# Substitutions at the interface of an antibody Fv with ferrous iron transport protein A

The target was ferrous iron transport protein A from Gammaproteobacteria, a small component of a bacterial iron uptake system. The site comprised a helix and the strands and loops on either side of it, and the binder was an antibody Fv.

Target sequence: MSQSMLSATMSTARQSATCRYPLCDCTPGQACRLVSIDGNRALINRLMGLGVRIGAEIRVVQQRGQDVVITSTGNRIALGGVIARHLQVESLT

Starting design: VH: EVQLQQSGPELVKPGASVKMSCKASGYTFTDYAMHWVKQKPGQGLEWIGFIMPAYGYTKYNEKFKGKATLTSDKSSSTAYMELSSLTSKDSAVYYCARDNQDLDALDYWGQGTTLTVSS VL: DVLMTQTPLSLPVSLGDQASISCRSSQSLLDDDGYNFLEWYLQKPGQSPKLLIYKGSNRFSGVPDRFSGSGSGTDFTLKISRVEAEDLGVYYCFQDLDFPLTFGGGTKLEIK

In silico complex, binder last:
């Protein structure tokens, strides 16, 4: 029972590594890869101007509620939760 | 001088696939997104999607998901669009167009590729 | 999807006339910085589209000053102060703020 339930939980977590999810749902310290930006063109332009790069490794260094601070390509970037939910990521190991 | 040279006209049978190309010159290919636009004969323009060659990132009009696949080859400065499961509704002229982020506009367009799907 | 409505669909003119083409969007095209994500393109017969106006009102390089764009938010106008033969063709507005990106239906500028 407990071993089967732990396997299901770990399978769900590993299944999340193959699925896209919002950046605001990442755990601090977790390495992720940015796979898409699901906002309008003005948002994409703003994020690119801040140094956010699609395909790059992102590491969450701080999280408060939905708000996050990330590192990406050597840049430290603070994102509000409204913005962070538009960044779709996949977990890295 | 910026140029976008598209591949020649295609005549194909229903159910086939076609892959057309858009070769860029006169600028740094990876600095600009490339858009694709459909125009049926005597009709208006319809946005298909874009690719960012630097990242391989694509965004599609939902209408064209499963129909169109956008790729690029950085070494040849060439963007590609593959259209699958062709029907007569896919007969159109297809344009590539460069996205200039400083203008937020499609500043240069290819000459178009005519696709005719007939049995 | 943002609906782009152009009027008129056909605009017959004499050479030297002023022409005015309207484009209305179903949603505001202003971003938070006050930029309009609206362009105008001209497609001459047998040619690919060419950029005329970007960000609602800015002329692209090489576009004659008889072309002017105006308006903001949801209502935009393209004006041609003195129509020349080379101006004939189909004019399209285009919004590139919200995905999917959408064109207006076109306005054919033609000789009376």
């Amino acid at each position: 029972m407990s071993q089967s339930m732990l396997s299901a939980t770990m399978s769900t977590a590993r299944q999340s590594a193959t699925c896209r999810y919002p950046l605001c749902d990442c755990t601090p310290g977790q390495a992720c890869r940015l796979v898409s930006i699901d906002g309008n063109r003005a948002l994409i332009n703003r994020l690119m101007g801040l140094g956010v790069r699609i395909g790059a490794e992102i590491r969450v260094v701080q999280q408060r509620g939905q708000d996050v601070v990330i590192t990406s390509t050597g840049n430290r970037i603070a994102l509000g939760g409204v913005i962070a939910r538009h960044l779709q990521v996949e977990s890295l190991t | 001088e910026v140029q976008l040279q598209q591949s020649g006209p295609e005549l194909v049978k229903p159910g086939a696939s076609v892959k057309m190309s858009c070769k860029a010159s006169g600028y740094t290919f990876t600095d600009y997104a490339m858009h694709w636009v459909k125009q049926k004969p005597g009709q208006g323009l319809e946005w298909i999607g874009f690719i960012m060659p630097a990242y391989g990132y694509t965004k599609y009009n939902e209408k064209f998901k499963g129909k169109a696949t956008l790729t690029s080859d950085k070494s040849s400065s060439t963007a590609y669009m593959e259209l699958s499961s062709l029907t007569s509704k896919d007969s159109a002229v297809y344009y590539c167009a460069r996205d200039n982020q400083d203008l937020d506009a499609l500043d240069y367009w290819g000459q178009g590729t005519t696709l005719t799907v007939s049995s | 999807d943002v609906l782009m409505t152009q009027t008129p669909l056909s605009l017959p003119v004499s050479l030297g006339d002023q022409a005015s083409i309207s484009c209305r969007s179903s949603q505001s095209l202003l971003d938070d910085d006050g930029y309009n994500f609206l362009e105008w393109y001209l497609q001459k017969p047998g040619q690919s589209p060419k950029l005329l106006i970007y960000k609602g009102s800015n002329r692209f390089s090489g576009v004659p000053d008889r072309f002017s764009g105006s308006g903001s938010g949801t209502d935009f106008t393209l004006k041609i102060s003195r129509v020349e033969a080379e101006d004939l063709g189909v004019y399209y507005c285009f919004q590139d703020l919200d995905f999917p990106l959408t064109f207006g239906g076109g306005t054919k500028l033609e000789i009376k």

Heavy- and light-chain residues carry the prefixes H: and L:, and target residues have no prefix. Numbering runs sequentially along each chain and follows no antibody scheme. All structures and changes in binding described here were computed, and none was measured.

In the starting model, H:D99, H:D104 and L:D96 formed salt bridges with R41, while L:F37 and L:F99 lay against it. CDR-H2 covered the adjacent surface, including I37, M48 and I54. Each candidate was built on and compared with the current lead, initially the starting design.

## The R41 pocket and its flanks

Binding under H:Y55M with L:D32E was predicted to be preserved. The tyrosine had rested against M48 and R53, whereas the methionine lay against I54 and G55. L:D32 had made no lasting contact, but the longer glutamate reached R46 and formed a salt bridge. The altered contacts brought no net advantage, and neither substitution was kept.

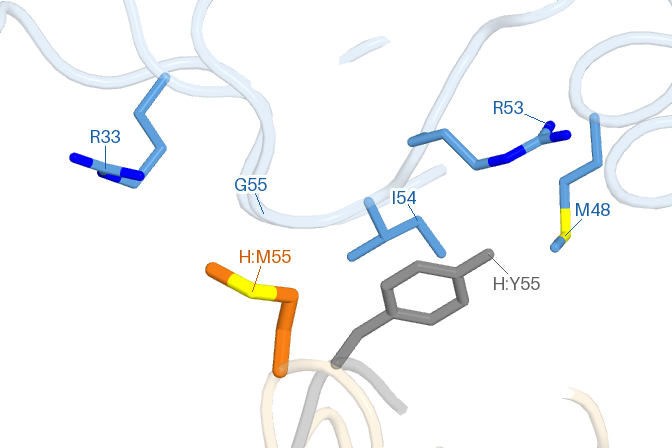
H:Y55M is shown near M48, R53, I54 and G55, with the old side chain in gray, the new one in orange and target residues in blue. Each close-up shows one of several predicted models, with close polar atoms joined by dashes; a bond that most other predictions lack is treated as absent in the text.

Upon H:D104L with L:F37G, the complex was predicted to form far less readily. H:D104 had paired with R41 and hydrogen-bonded to N45, and L:F37 had covered R41 and A42. The candidate could not be placed reliably on the target. Leucine cannot replace those polar bonds and glycine has no side chain to pack, so either loss could have undermined the pocket.

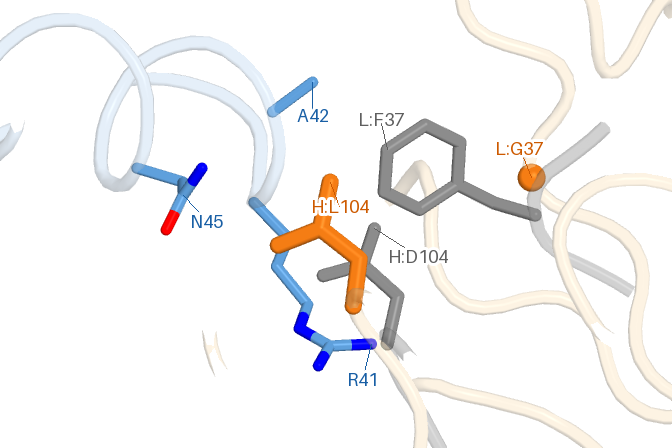
H:D104L and L:F37G are shown with R41, A42 and N45.

In the modelled complex, the H:K59Y candidate bound far less favorably than the current lead. The lysine had donated a hydrogen bond to the backbone of I37, and no dependable arrangement emerged with tyrosine. A rigid ring may have been unable to reach that backbone as the flexible amine did.

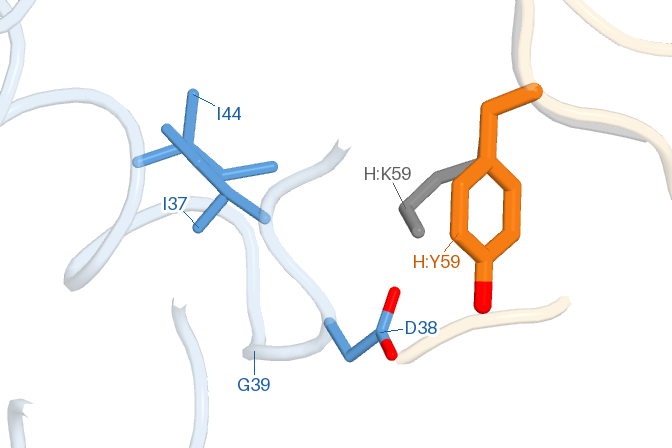
H:K59Y is overlaid on the earlier design's pose, beside I37, D38, G39 and I44.

## CDR-L1 beside the helix

Predicted binding under L:D31N was severely impaired. The aspartate had rested on A42, and with asparagine the binding geometry became uncertain. Because the two side chains are nearly the same size, the lost negative charge was a plausible cause at this arginine-rich site, although the A42 contact alone did not explain it.

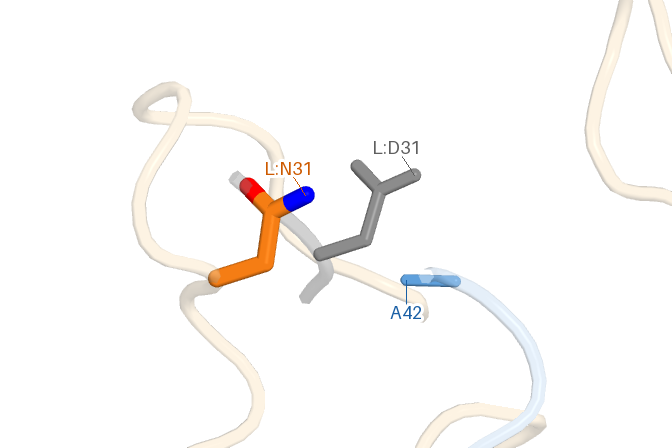
L:D31N is shown with A42.

With L:D32E alone, the complex was expected to form about as readily as before. Glutamate again made the salt bridge to R46 that aspartate had lacked, but it was not carried forward. An ion pair at an interface edge may barely repay the cost of displacing water and ordering side chains. The result also implied that H:Y55M had been roughly neutral in the earlier pair.

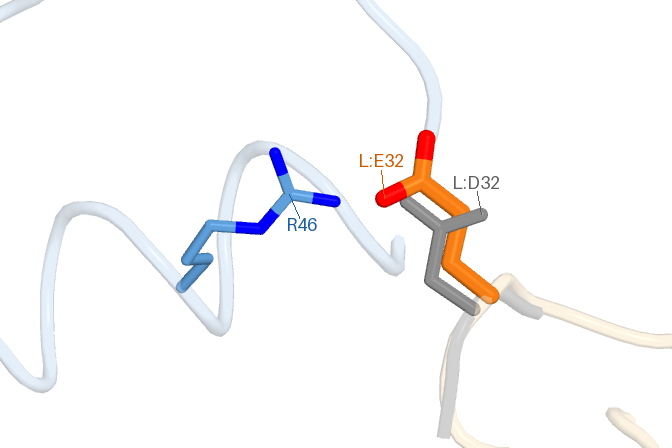
L:D32E is shown with R46.

The candidate combining H:A105M and L:D31E was computed to bind about as favorably as the current lead. Methionine, like alanine before it, only grazed R41, and glutamate retained the contact with A42. Neither was adopted. Tolerance of glutamate, where asparagine had been so costly, supported the inference that charge mattered more than length at L:D31.

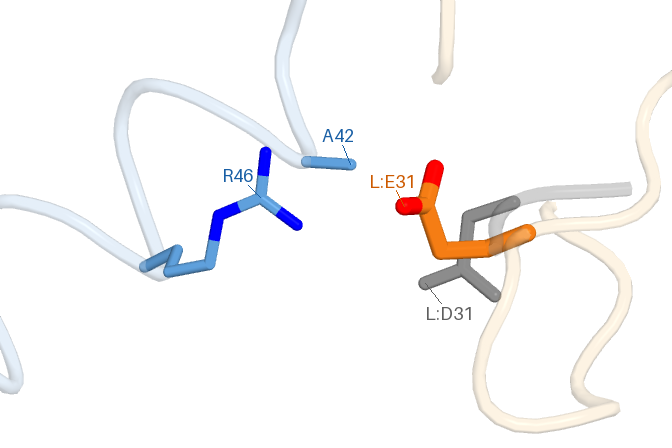
L:D31E is shown with A42 and R46.

Binding under H:Y55H with L:D32Y was predicted to be greatly weakened. H:Y55 had contacted M48 and R53, L:D32 had lacked a stable partner, and the new side chains could not be located with confidence. Histidine offers less nonpolar surface than tyrosine or methionine, while L:D32Y exchanged a negative charge for bulk near R46. Either could have been responsible.

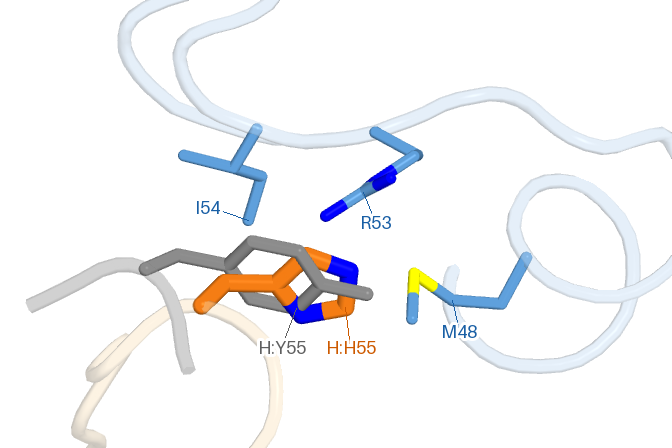
H:Y55H is shown with M48, R53 and I54.

## CDR-L3 at the start of the helix

Upon L:L97F, the modelled complex formed much less readily. The leucine had sat against N40 while its backbone hydrogen-bonded to the backbone of R41. The candidate had no well-defined binding mode, possibly because an aromatic ring was hard to accommodate where the two main chains approached so closely.

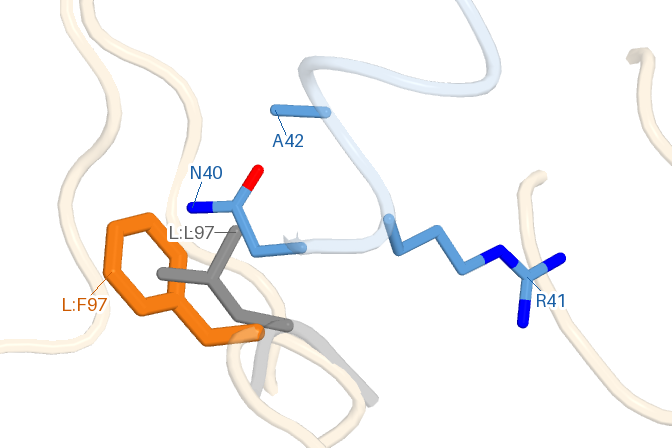
L:L97F is overlaid on the earlier design's pose, beside N40, R41 and A42.

In the computed complex, the L:D98S candidate bound far less favorably than the current lead. The aspartate had only brushed N40, yet serine left the placement of the Fv unresolved. Direct contacts did not account for this, and an effect on loop shape or local charge remained conjectural.

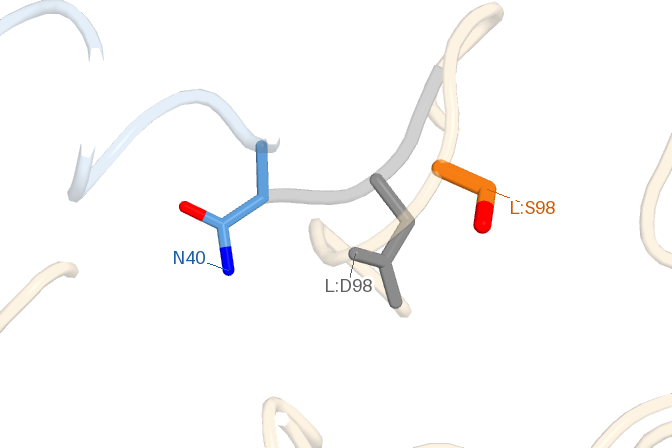
L:D98S is shown with N40.

## CDR-H2 and the light-chain loops

Predicted binding under H:K59E with L:F37I was strongly impaired. The original residues had supplied the hydrogen bond to I37 and the packing over R41 and A42, and no trustworthy structure was obtained for their replacements. Glutamate cannot donate that bond, and isoleucine lacks a flat aromatic face. Both explanations agreed with earlier candidates, but their contributions could not be separated.

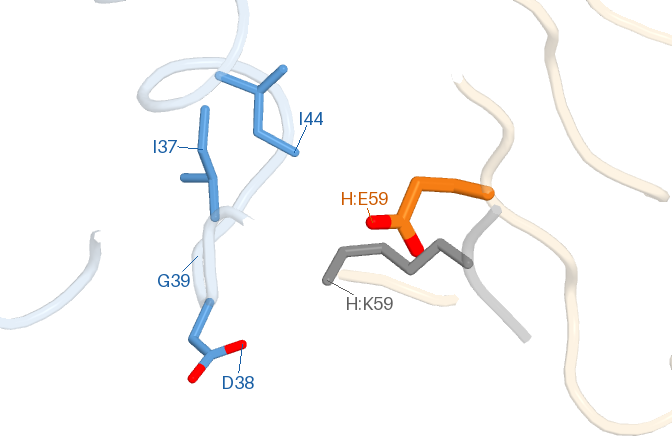
H:K59E is shown with I37, D38, G39 and I44.

Upon H:A54E, the complex was predicted to form more readily. Alanine had made no persistent contact, whereas glutamate formed a salt bridge with R53. Nearby, H:M52 gained packing against I54, and H:Y55 against G55 and A56. The ion pair may have helped seat CDR-H2 on this stretch of the target. This candidate became the current lead, and H:A54E was carried forward.

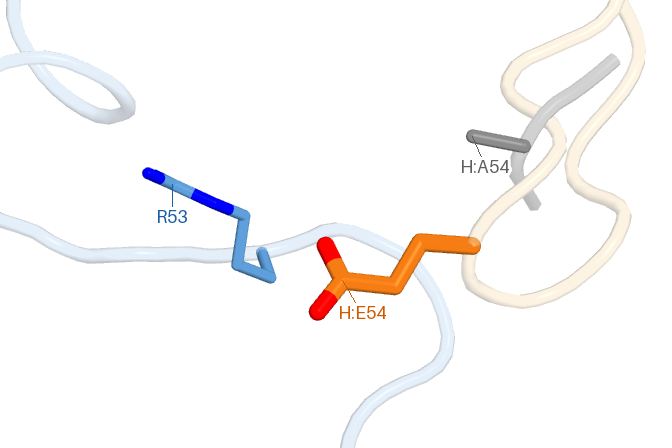
H:A54E is shown with R53.

The candidate carrying L:D32R and L:L97E was modelled as binding far less favorably than the current lead. In that lead, L:D32 lightly touched R46 and L:L97 retained its contacts with N40 and R41. The candidate's own contacts could not be established. Arginine may have been repelled by R46, or glutamate may have suited the leucine's packing site poorly.

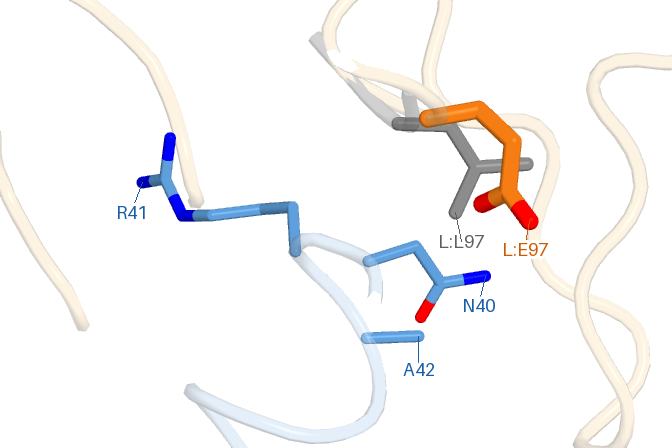
L:L97E is overlaid on the earlier design's pose, beside N40, R41 and A42.

Binding under H:Y57D was predicted to be severely impaired. The tyrosine had lain across S36 and I54, and the aspartate candidate settled into no reliable orientation. A short, charged side chain probably could not replace the broad ring against the nonpolar I54.

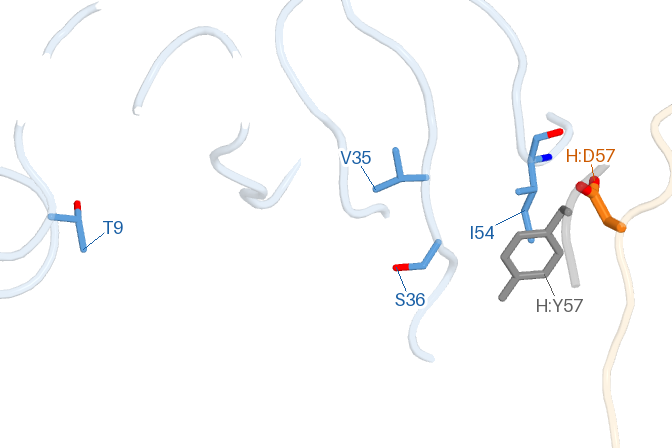
H:Y57D is shown with V35, S36 and I54.

## CDR-H3 and CDR-L3 along the helix

Upon H:Q101R with L:F99Y, the computed complex formed more readily. Glutamine had packed against M48. Arginine kept that contact and also lay against N45 and hydrogen-bonded to it, despite bringing a positive charge close to R41. Tyrosine preserved the phenylalanine's contacts with N40, R41 and I44, while H:D104 and L:D96 gained packing against R41. Fuller coverage of the helix may have outweighed the repulsion, but neither substitution was tested alone. Both were kept in the new current lead.

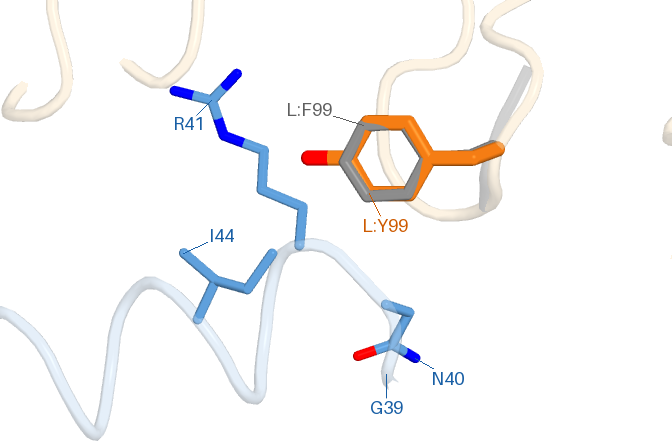
L:F99Y is shown with G39, N40, R41 and I44.

In the modelled complex, the candidate with L:L97Y and L:D98H bound less favorably than the current lead. Tyrosine retained the leucine's contacts and added a hydrogen bond to N40 and packing against A42, while histidine lost the aspartate's marginal contact with N40. Elsewhere, H:R101 no longer packed against N45, nor L:D96 against R41. The local gains may have come at the expense of the central fit, or the lost negative charge may have mattered. The pair was not retained.

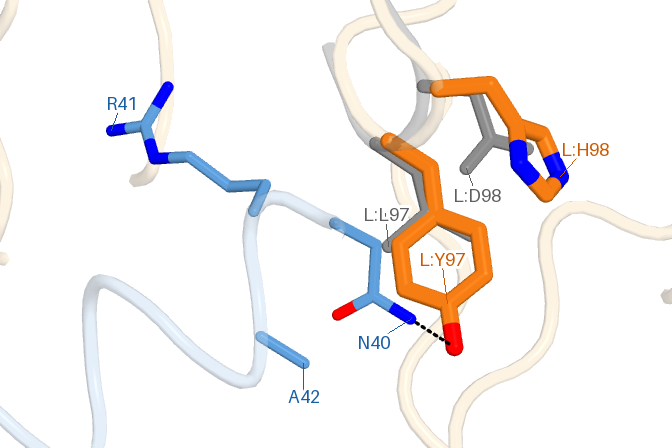
L:L97Y and L:D98H are shown with N40, R41 and A42.

## The interface as a whole

The best design carried H:A54E, H:Q101R and L:F99Y. It was predicted to bind far better than the starting design, and its interface was modelled with confidence.

Final design: VH: EVQLQQSGPELVKPGASVKMSCKASGYTFTDYAMHWVKQKPGQGLEWIGFIMPEYGYTKYNEKFKGKATLTSDKSSSTAYMELSSLTSKDSAVYYCARDNRDLDALDYWGQGTTLTVSS VL: DVLMTQTPLSLPVSLGDQASISCRSSQSLLDDDGYNFLEWYLQKPGQSPKLLIYKGSNRFSGVPDRFSGSGSGTDFTLKISRVEAEDLGVYYCFQDLDYPLTFGGGTKLEIK

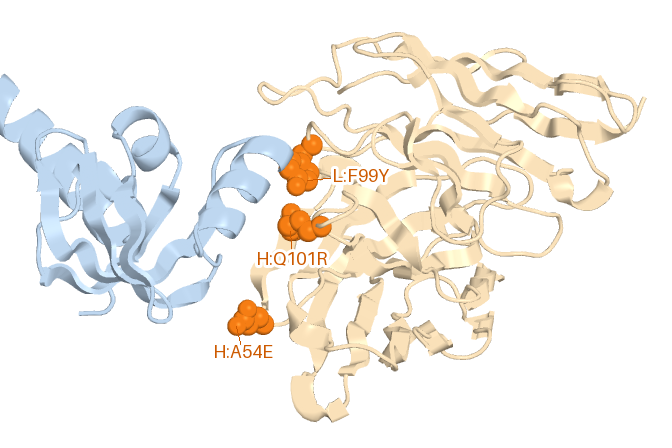
The whole final complex is shown with the target in pale blue, the binder in pale orange and the side chains of H:A54E, H:Q101R and L:F99Y as orange spheres.

The predictions favored a binder that enclosed R41 with the carboxylates of H:D99, H:D104 and L:D96 and the aromatic rings of L:F37 and L:Y99. Further along the helix, the long hydrogen-bond donor H:R101, introduced together with L:Y99, reached N45 and M48. On the surface around I54, they favored nonpolar or aromatic side chains at H:M52, H:Y55 and H:Y57. Glutamate was preferred to alanine at H:E54, although its salt bridge to R53 was not among the steady contacts of the final model.

The predictions also favored keeping the lysine at H:K59, the leucine at L:L97, a negative charge at L:D31 and the aspartate at L:D98, even where direct contact was slight. They argued against aromatic bulk at L:L97, a short acid at H:Y57, and removing charge and packing together from the R41 pocket. Added contacts were not sufficient in themselves, since a salt bridge to R46 left predicted binding essentially unchanged.